# Fitting an antibody to a Death-on-curing family protein

A surface that mixes charged and nonpolar groups poses a problem of compromise. A binder must cover the hydrocarbon without stripping water from polar groups that it cannot pair, and lysine and arginine present both demands in a single side chain. The site studied here was such a surface, formed by helices and adjoining loops of a Death-on-curing family protein from Actinomyces.

Target sequence: MTTDPSDKLFEFAVCYARTECSGSLISEHKLRSACGRPFQTFDGSLLHPTVVSQAAALLEGIVLAHAFDDGNKRTGWMTLIYFLACHRQTLRGISDAEGEEVVVSVVTHNLPLADFAGWIAQHLVPLTE

Starting antibody Fv: VH: QVQLVESGGGVVQPGRSLRLSCAASGFTFSDYYMHWVRQAPGKGLEWVAVISSDGDNTYSVDSVKGRFTISRDNSKNTLFLQMNSLRAEDTAVYYCAKEDDEFIGVGGMDVWGQGTTVTVSS VL: QSVLTQPPSVSAAPGQKVTISCSGSSSNIGGSLVSWYQQLPGTAPKLLIYDNSKRPSGIPDRFSGSKSGTSTTLGITGLQTGDEADYYCGTLDLRTGYYVFGGGTKLTVL

The two are predicted to dock like this:
């Protein structure tokens, strides 16, 4: 009965990277590990208890995994957007440049994960068209 | 042994209200997004609403927005649909359905109840 | 007026193969994961295919799903009279946040 929700994120990321970024998957293991982060548990409880903390862990995991030969940052960003849409949420008022800048800050460790989750929370709105 | 059982359907006049319930068993109800889907007589399936695992996020199709409210009580393993200002076009069998994966709301609906019938007629 | 377009009916003889098509857009079938549902007469829908091509436990391998671009296809081989049902595709539309179904396809086994 129970399936693995990380498989949904994995399928999206592979498809997006291939079709939109011409990126090929070069490490399935790393991508599966990254896509599993939102659902990680410790002692029966989610390690990332909120949608925003899960989303932050997801993006960080994908961009640091380098599982594609190209398009890792864009794929990470769009997988984040897909994950939020699966929760009927989206980010308001984020330009492509702002999204790229925040991803770079995460990758370079200039934005700690908790602060990135806070940034997501500040921009989070219900998906409405 | 995953099971969903709807109740609360009936025959009502337009403008009246009904509250549907869906009793869940055999899985950790609080881990899953839940849906209501309806089917008018002789017609196809129409998605109505979804609620997040913790109940904090809800979303519904435009035709019922403002009239129908999806809610849940995780302590009682029960999903609800409050239907106000009912119209003839709301006549349907109403199904509750469970998301196939925990903590996400995009997958297939792997378990469905048998449905409860709502008839709105004068 | 379904968001996803299916043929209204298909038919074939026992033992044959059929396919049921479902067409959508980049915001739903193209960008999201597709499920297929079987509805036998007088019963609730049942999940046949999830995540584009996977089968739940208990669904025989003569049922298959595939997706290409903005279209998805359910394949059924070795048709049996018990396969006579309505079949629906379904997926999340990322633009609206609605879950959307096709209009349904009635399979007749003659």
């Amino acid at each position: 009965m129970t399936t693995d929700p990380s498989d949904k994120l994995f399928e999206f990321a592979v498809c997006y990277a291939r079709t939109e970024c011409s990126g090929s998957l070069i490490s399935e293991h790393k991508l599966r590990s990254a896509c599993g982060r939102p659902f990680q548990t410790f002692d029966g409880s989610l390690l990332h208890p909120t949608v925003v903390s899960q989303a932050a862990a997801l993006l960080e995991g994908i961009v640091l995994a380098h599982a594609f030969d190209d398009g890792n940052k864009r794929t990470g960003w769009m997988t984040l957007i897909y994950f939020l849409a699966c929760h009927r949420q989206t980010l308001r008022g984020i330009s492509d440049a702002e999204g790229e800048e925040v991803v770079v800050s995460v990758v370079t460790h200039n934005l700690p994960l908790a602060d990135f989750a806070g940034w997501i929370a500040q921009h989070l709105v219900p998906l409405t068209e | 042994q995953v099971q969903l059982v709807e109740s609360g359907g009936g025959v009502v006049q337009p403008g009246r209200s009904l509250r549907l319930s869906c009793a869940a068993s055999g899985f950790t109800f609080s881990d899953y997004y839940m849906h209501w889907v309806r089917q008018a007589p002789g017609k196809g399936l129409e998605w109505v609403a979804v609620i997040s695992s913790d109940g904090d996020n809800t979303y519904s199709v435009d035709s019922v927005k403002g009239r129908f409210t999806i809610s849940r009580d995780n302590s009682k393993n029960t999903l609800f649909l409050q239907m106000n200002s009912l119209r003839a076009e709301d006549t349907a069998v109403y199904y509750c359905a469970k998301e196939d994966d925990e903590f996400i709301g995009v997958g297939g609906m792997d378990v469905w109840g048998q449905g409860t019938t709502v008839t709105v007629s004068s | 007026q379904s968001v996803l377009t299916q043929p209204p009916s298909v038919s074939a003889a026992p033992g044959q193969k059929v396919t049921i098509s479902c067409s959508g857009s980049s915001s739903n079938i193209g960008g999201s994961l597709v499920s297929w549902y079987q509805q036998l007469p007088g019963t609730a829908p049942k999940l046949l295919i999830y995540d584009n091509s996977k089968r739940p436990s208990g669904i025989p391998d003569r049922f298959s799903g595939s997706k290409s671009g903005t279209s998805t296809t359910l394949g059924i081989t070795g048709l049996q009279t018990g396969d006579e049902a309505d079949y629906y595709c379904g997926t999340l539309d990322l633009r609206t946040g609605y879950y959307v179904f096709g209009g349904g396809t009635k399979l007749t086994v003659l």

All structures and binding changes described here were predicted by a computational model, not observed in an experiment. Binder residues carry the prefix VH or VL, and residues without a prefix belong to the target. Numbering is sequential along each chain and follows no antibody scheme. Each step made one change to the running best, which at first was the starting design.

## Step 1: VL G97Q

VL G97, in CDR-L3, formed a hydrogen bond to R88 through its backbone. The binder with VL G97Q was predicted to be a far weaker hit than the running best, and the change was dropped. The glutamine lay against A85 and L127, and the bond to R88 was gone. Placing a polar amide beside nonpolar side chains probably made a poor exchange for that bond.

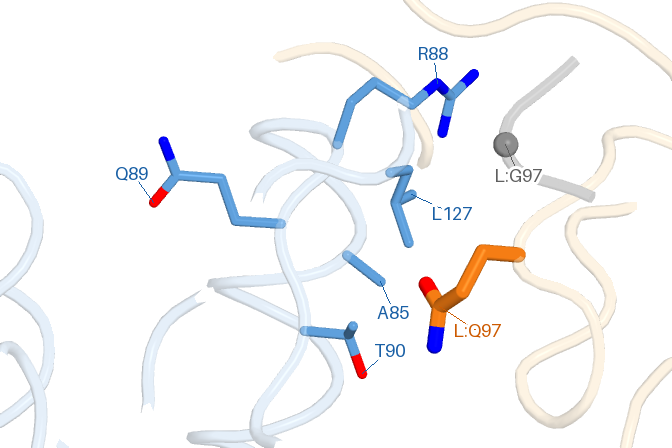
VL G97Q near A85, R88 and L127, with the old side chain in gray, the new one in orange and target residues in blue. The close-ups each come from a single predicted structure, whose polar contacts are dashed; the text follows the consensus of the predictions, so the two can differ.

## Step 2: VH E102W

VH E102, in CDR-H3, only grazed T3 and P5. The model classified the VH E102W mutant as affinity-reducing, so the glutamate stayed. Tryptophan reached P5 and F39, a plausible nonpolar pairing that did not explain the loss. Its bulk, or the removal of the charge, may have carried a cost elsewhere in the loop.

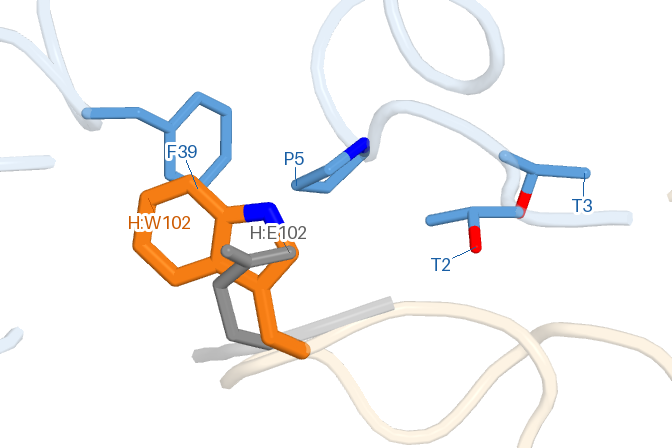
VH E102W with target residues T2, T3, P5 and F39.

## Step 3: VL G97L

Leucine next replaced VL G97, the glycine whose backbone bonded to R88. The computed verdict on VL G97L was stabilizing for binding, and the variant became the running best. Leucine kept the hydrogen bond and rested against A85 and R88. VL L92 also gained contact with A85 and C86, while VH Y59 lost its hydrogen bond to the L127 backbone. The comparison with glutamine suggested that this position welcomed a side chain if it was nonpolar and left the backbone bond intact.

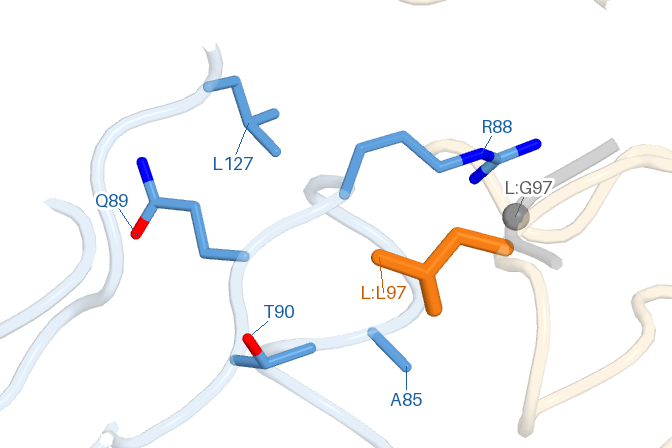
VL G97L with target residues A85, R88, Q89 and L127.

## Step 4: VH V106A

In the running best, VH V106 of CDR-H3 touched K8 and C86. The VH V106A variant's affinity was estimated to be higher than that of the running best, and the change was carried forward. Alanine touched only K8. Nearby, VL L33 met Y82 as VL L94 left it, and VL L97 reached Q89. The smaller residue may have let the neighboring loops settle more comfortably against the target.

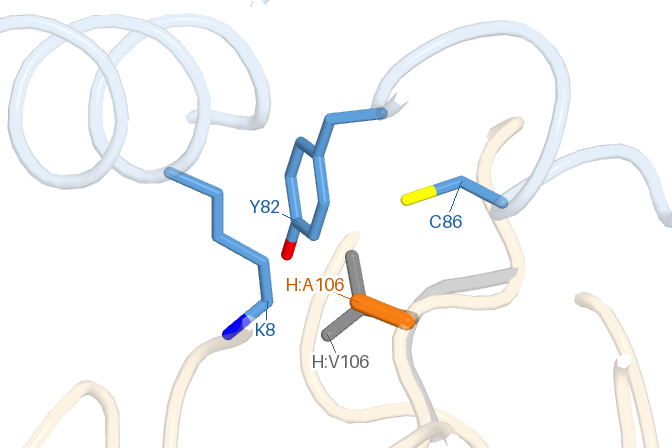
VH V106A with target residues K8, Y82 and C86.

## Step 5: VH D100L

VH D100, in CDR-H3, made a salt bridge with K8 and a hydrogen bond from its own backbone to T3. The predicted outcome of VH D100L for engagement of the target was an improvement, and the change was kept. Leucine gave up those polar interactions and lay against M1 and T3. VL D51 drew close against K8, VL L33 moved from Y82 to F12, and VH D101 lost its packing with T3.

The old salt bridge was probably dispensable because VH D101 and VL D51 also paired with K8. Covering the target's N-terminus appeared to be a better use of the position.

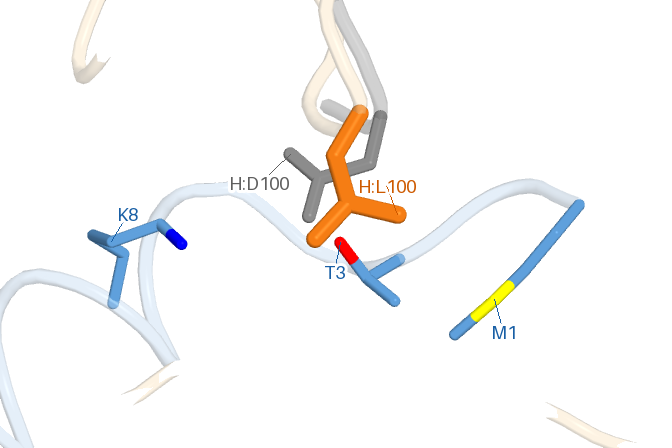
VH D100L with target residues M1, T3 and K8.

## Step 6: VH G105N

The backbone of VH G105, in CDR-H3, formed hydrogen bonds with R88 and with the backbone of C86. When VH G105N was made, predicted binding went down sharply, and the glycine was retained. The model could not place the variant on the target reliably. So close an approach between main chains probably left no room for a side chain, or required a conformation that glycine adopts most easily.

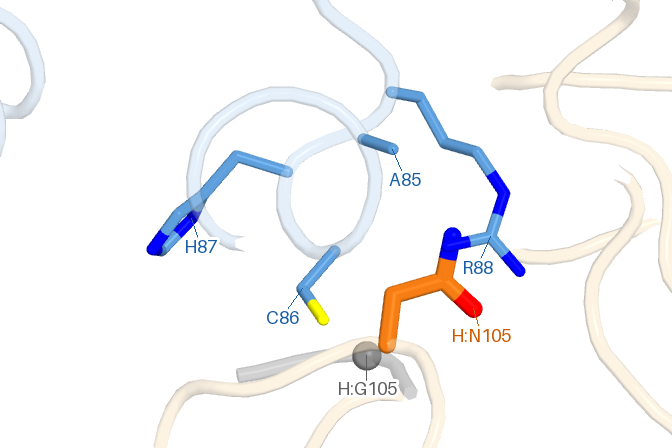
VH G105N laid onto the earlier design's pose, with A85, C86, H87 and R88.

## Step 7: VH L100F

VH L100 covered M1 and T3. The binder with VH L100F was predicted to be a hit comparable to the running best, which kept its leucine. Phenylalanine touched T3 alone, and VL Y50 also lost contact with M1. The position seemed to accept either nonpolar residue, with no advantage from the larger ring.

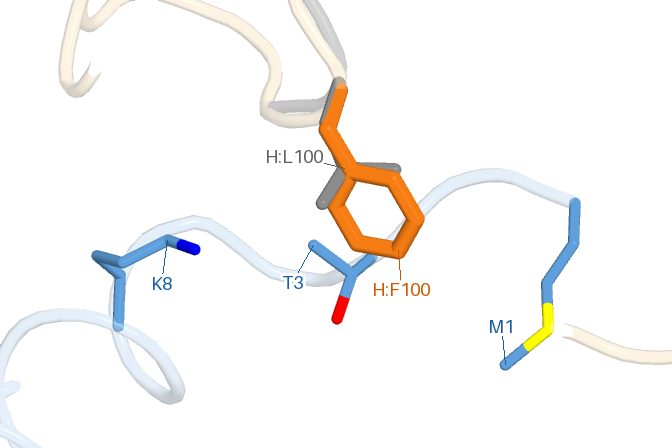
VH L100F with target residues M1, T3 and K8.

## Step 8: VL S32R

VL S32, in CDR-L1, lay just within reach of F12 and Y82. The VL S32R mutant was classified by the model as strongly affinity-reducing and was discarded. No dependable bound arrangement emerged, so the cause remained uncertain. A long, charged side chain may have been hard to accommodate beside these aromatic residues.

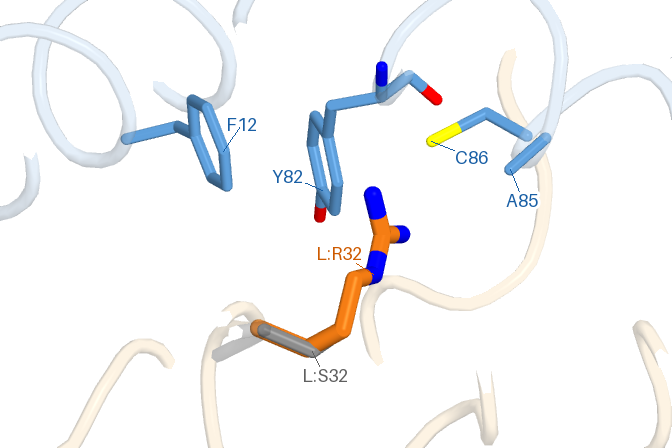
VL S32R laid onto the earlier design's pose, with F12, Y82, A85 and C86.

## Step 9: VH D101Y

VH D101, in CDR-H3, formed a hydrogen bond to T3 and a salt bridge with K8, while fitting against P5 and K8. The computed verdict on VH D101Y was strongly destabilizing for binding, and the aspartate stayed. The variant's position on the target could not be assigned with confidence. Tyrosine offered no charge to pair with K8 and was probably too large for the space.

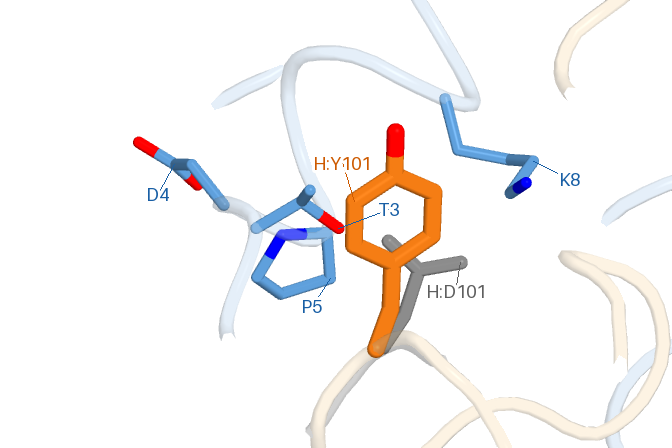
VH D101Y laid onto the earlier design's pose, with T3, D4, P5 and K8.

## Step 10: VH Y32T

VH Y32, in CDR-H1, made only glancing contact with T2. The VH Y32T variant's affinity was estimated to be close to that of the running best, and the change was not adopted. Threonine had no lasting contact with the target. Hydrogen bonds appeared between the VH L100 and T3 backbones and between VH D110 and the M1 backbone, while VH Y59 left L127. The side chain at this peripheral position apparently mattered little.

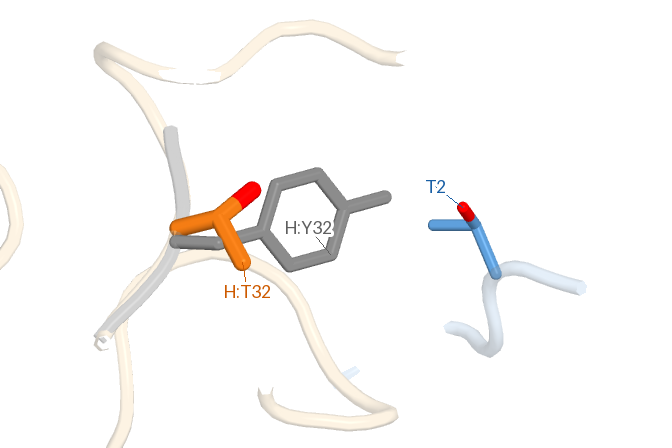
VH Y32T with target residue T2.

## Step 11: VH A106Q

VH A106 rested its methyl group against K8. The modelled outcome of VH A106Q for engagement of the target was a loss, so alanine remained. Glutamine reached Y82 and C86 instead, but VH L100 parted from M1, VH I104 from H87, and VL L33 from F12. Taken with the valine result, this suggested that extra bulk here disturbed the fit of surrounding residues.

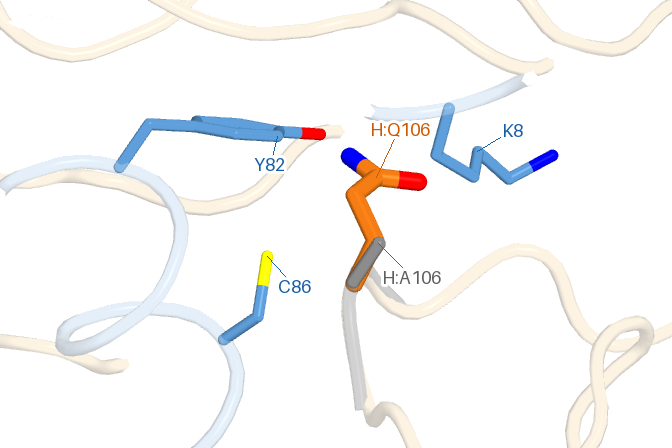
VH A106Q with target residues K8, Y82 and C86.

## Step 12: VH Y33K

VH Y33, in CDR-H1, lay against H87 and formed a hydrogen bond to it. With VH Y33K in the binder, predicted binding fell steeply, and the change was rejected. The model found no trustworthy placement for the variant. A flexible, charged lysine probably could not replace the combination of flat ring and hydroxyl that tyrosine presented to the histidine.

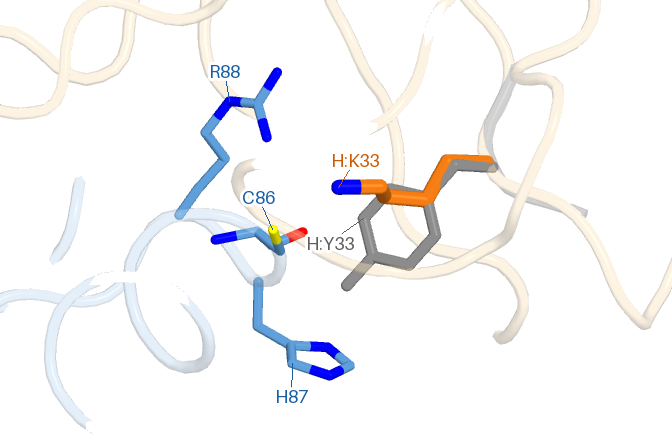
VH Y33K laid onto the earlier design's pose, with C86, H87 and R88.

## Step 13: VH D101K

This change reversed the charge of VH D101, the partner of T3, P5 and K8. The binder with VH D101K was predicted to be a far weaker hit than the running best and was set aside. The antibody shifted on the target, and the lysine found no stable partner. VH Y33 no longer lay against H87, nor VH L100 against M1 and T3. Repulsion from K8 probably contributed, although the tyrosine result suggested that losing the small, acidic side chain was costly in itself.

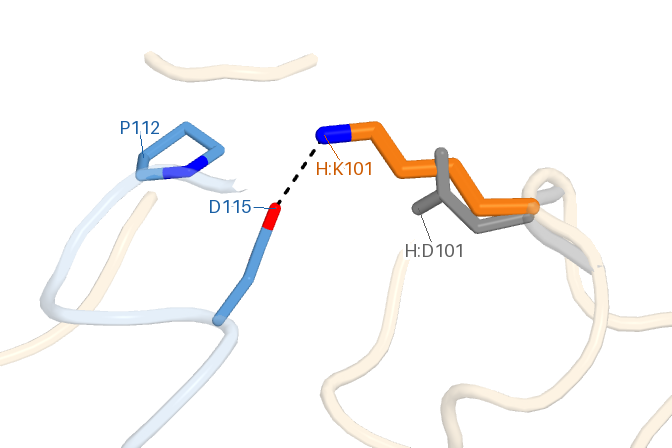
VH D101K with the old binder laid onto the new pose, showing target residues P112 and D115.

## Step 14: VH D110L

VH D110, in CDR-H3, lightly brushed M1. The model classified the VH D110L mutant as affinity-neutral, and the running best was unchanged. Leucine made fuller contact with M1. That contact may have added little because VH L100 and VL Y50 already covered the methionine.

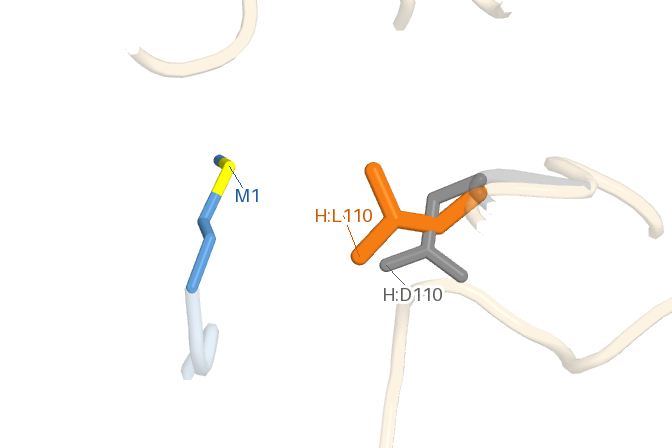
VH D110L with target residue M1.

## Step 15: VH I104W

VH I104, in CDR-H3, sat among P5, K8, F39 and H87. The computed verdict on VH I104W was destabilizing for binding, and isoleucine was kept. Tryptophan retained P5, K8 and H87, lost F39, and reached L9, F83 and C86. VH A106 gained contact with C86, but VL L33 left F12 and the salt bridge between VL K54 and E11 broke. The large ring seemed to gain its local contacts at the expense of the fit of VL.

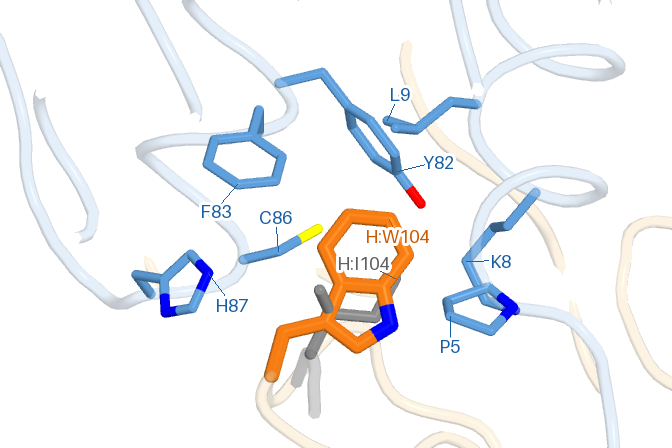
VH I104W with target residues P5, K8, L9, F83, C86 and H87.

## The design with VH D100L + VH V106A + VL G97L

The best design overall carried the changes from steps 3, 4 and 5. It was predicted to bind far better than the starting design, and its interface was modelled with confidence.

Final sequence: VH: QVQLVESGGGVVQPGRSLRLSCAASGFTFSDYYMHWVRQAPGKGLEWVAVISSDGDNTYSVDSVKGRFTISRDNSKNTLFLQMNSLRAEDTAVYYCAKELDEFIGAGGMDVWGQGTTVTVSS VL: QSVLTQPPSVSAAPGQKVTISCSGSSSNIGGSLVSWYQQLPGTAPKLLIYDNSKRPSGIPDRFSGSKSGTSTTLGITGLQTGDEADYYCGTLDLRTLYYVFGGGTKLTVL

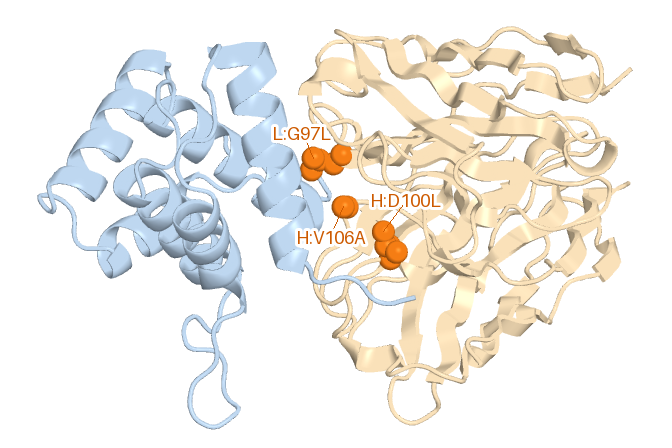
The whole final complex, with the target in pale blue, the binder in pale orange and the side chains changed from the start as orange spheres.

## What the target asked of a binder

The predictions favored preserving a set of precise polar contacts: aspartate at VH 101 for T3 and K8, glycine at VH 105 for backbone bonds to C86 and R88, and tyrosine at VH 33 for H87. Every replacement tried at these positions brought a large predicted loss.

Around them, the predictions favored nonpolar side chains of fitting size. Leucine at VL 97 covered A85 and the loop around R88 while keeping its backbone bond. Leucine at VH 100 covered the N-terminus, and phenylalanine did about as well there. Isoleucine suited VH 104, and alanine was the best residue tried at VH 106.

The changes to avoid were tryptophan at VH 102 or VH 104, glutamine at VL 97 or VH 106, and arginine in place of the small serine at VL 32. Changes at the rim, at VH 32 and VH 110, made little predicted difference. Touching more of the target was not enough to raise computed affinity, and a side chain was best judged together with its effect on its neighbors.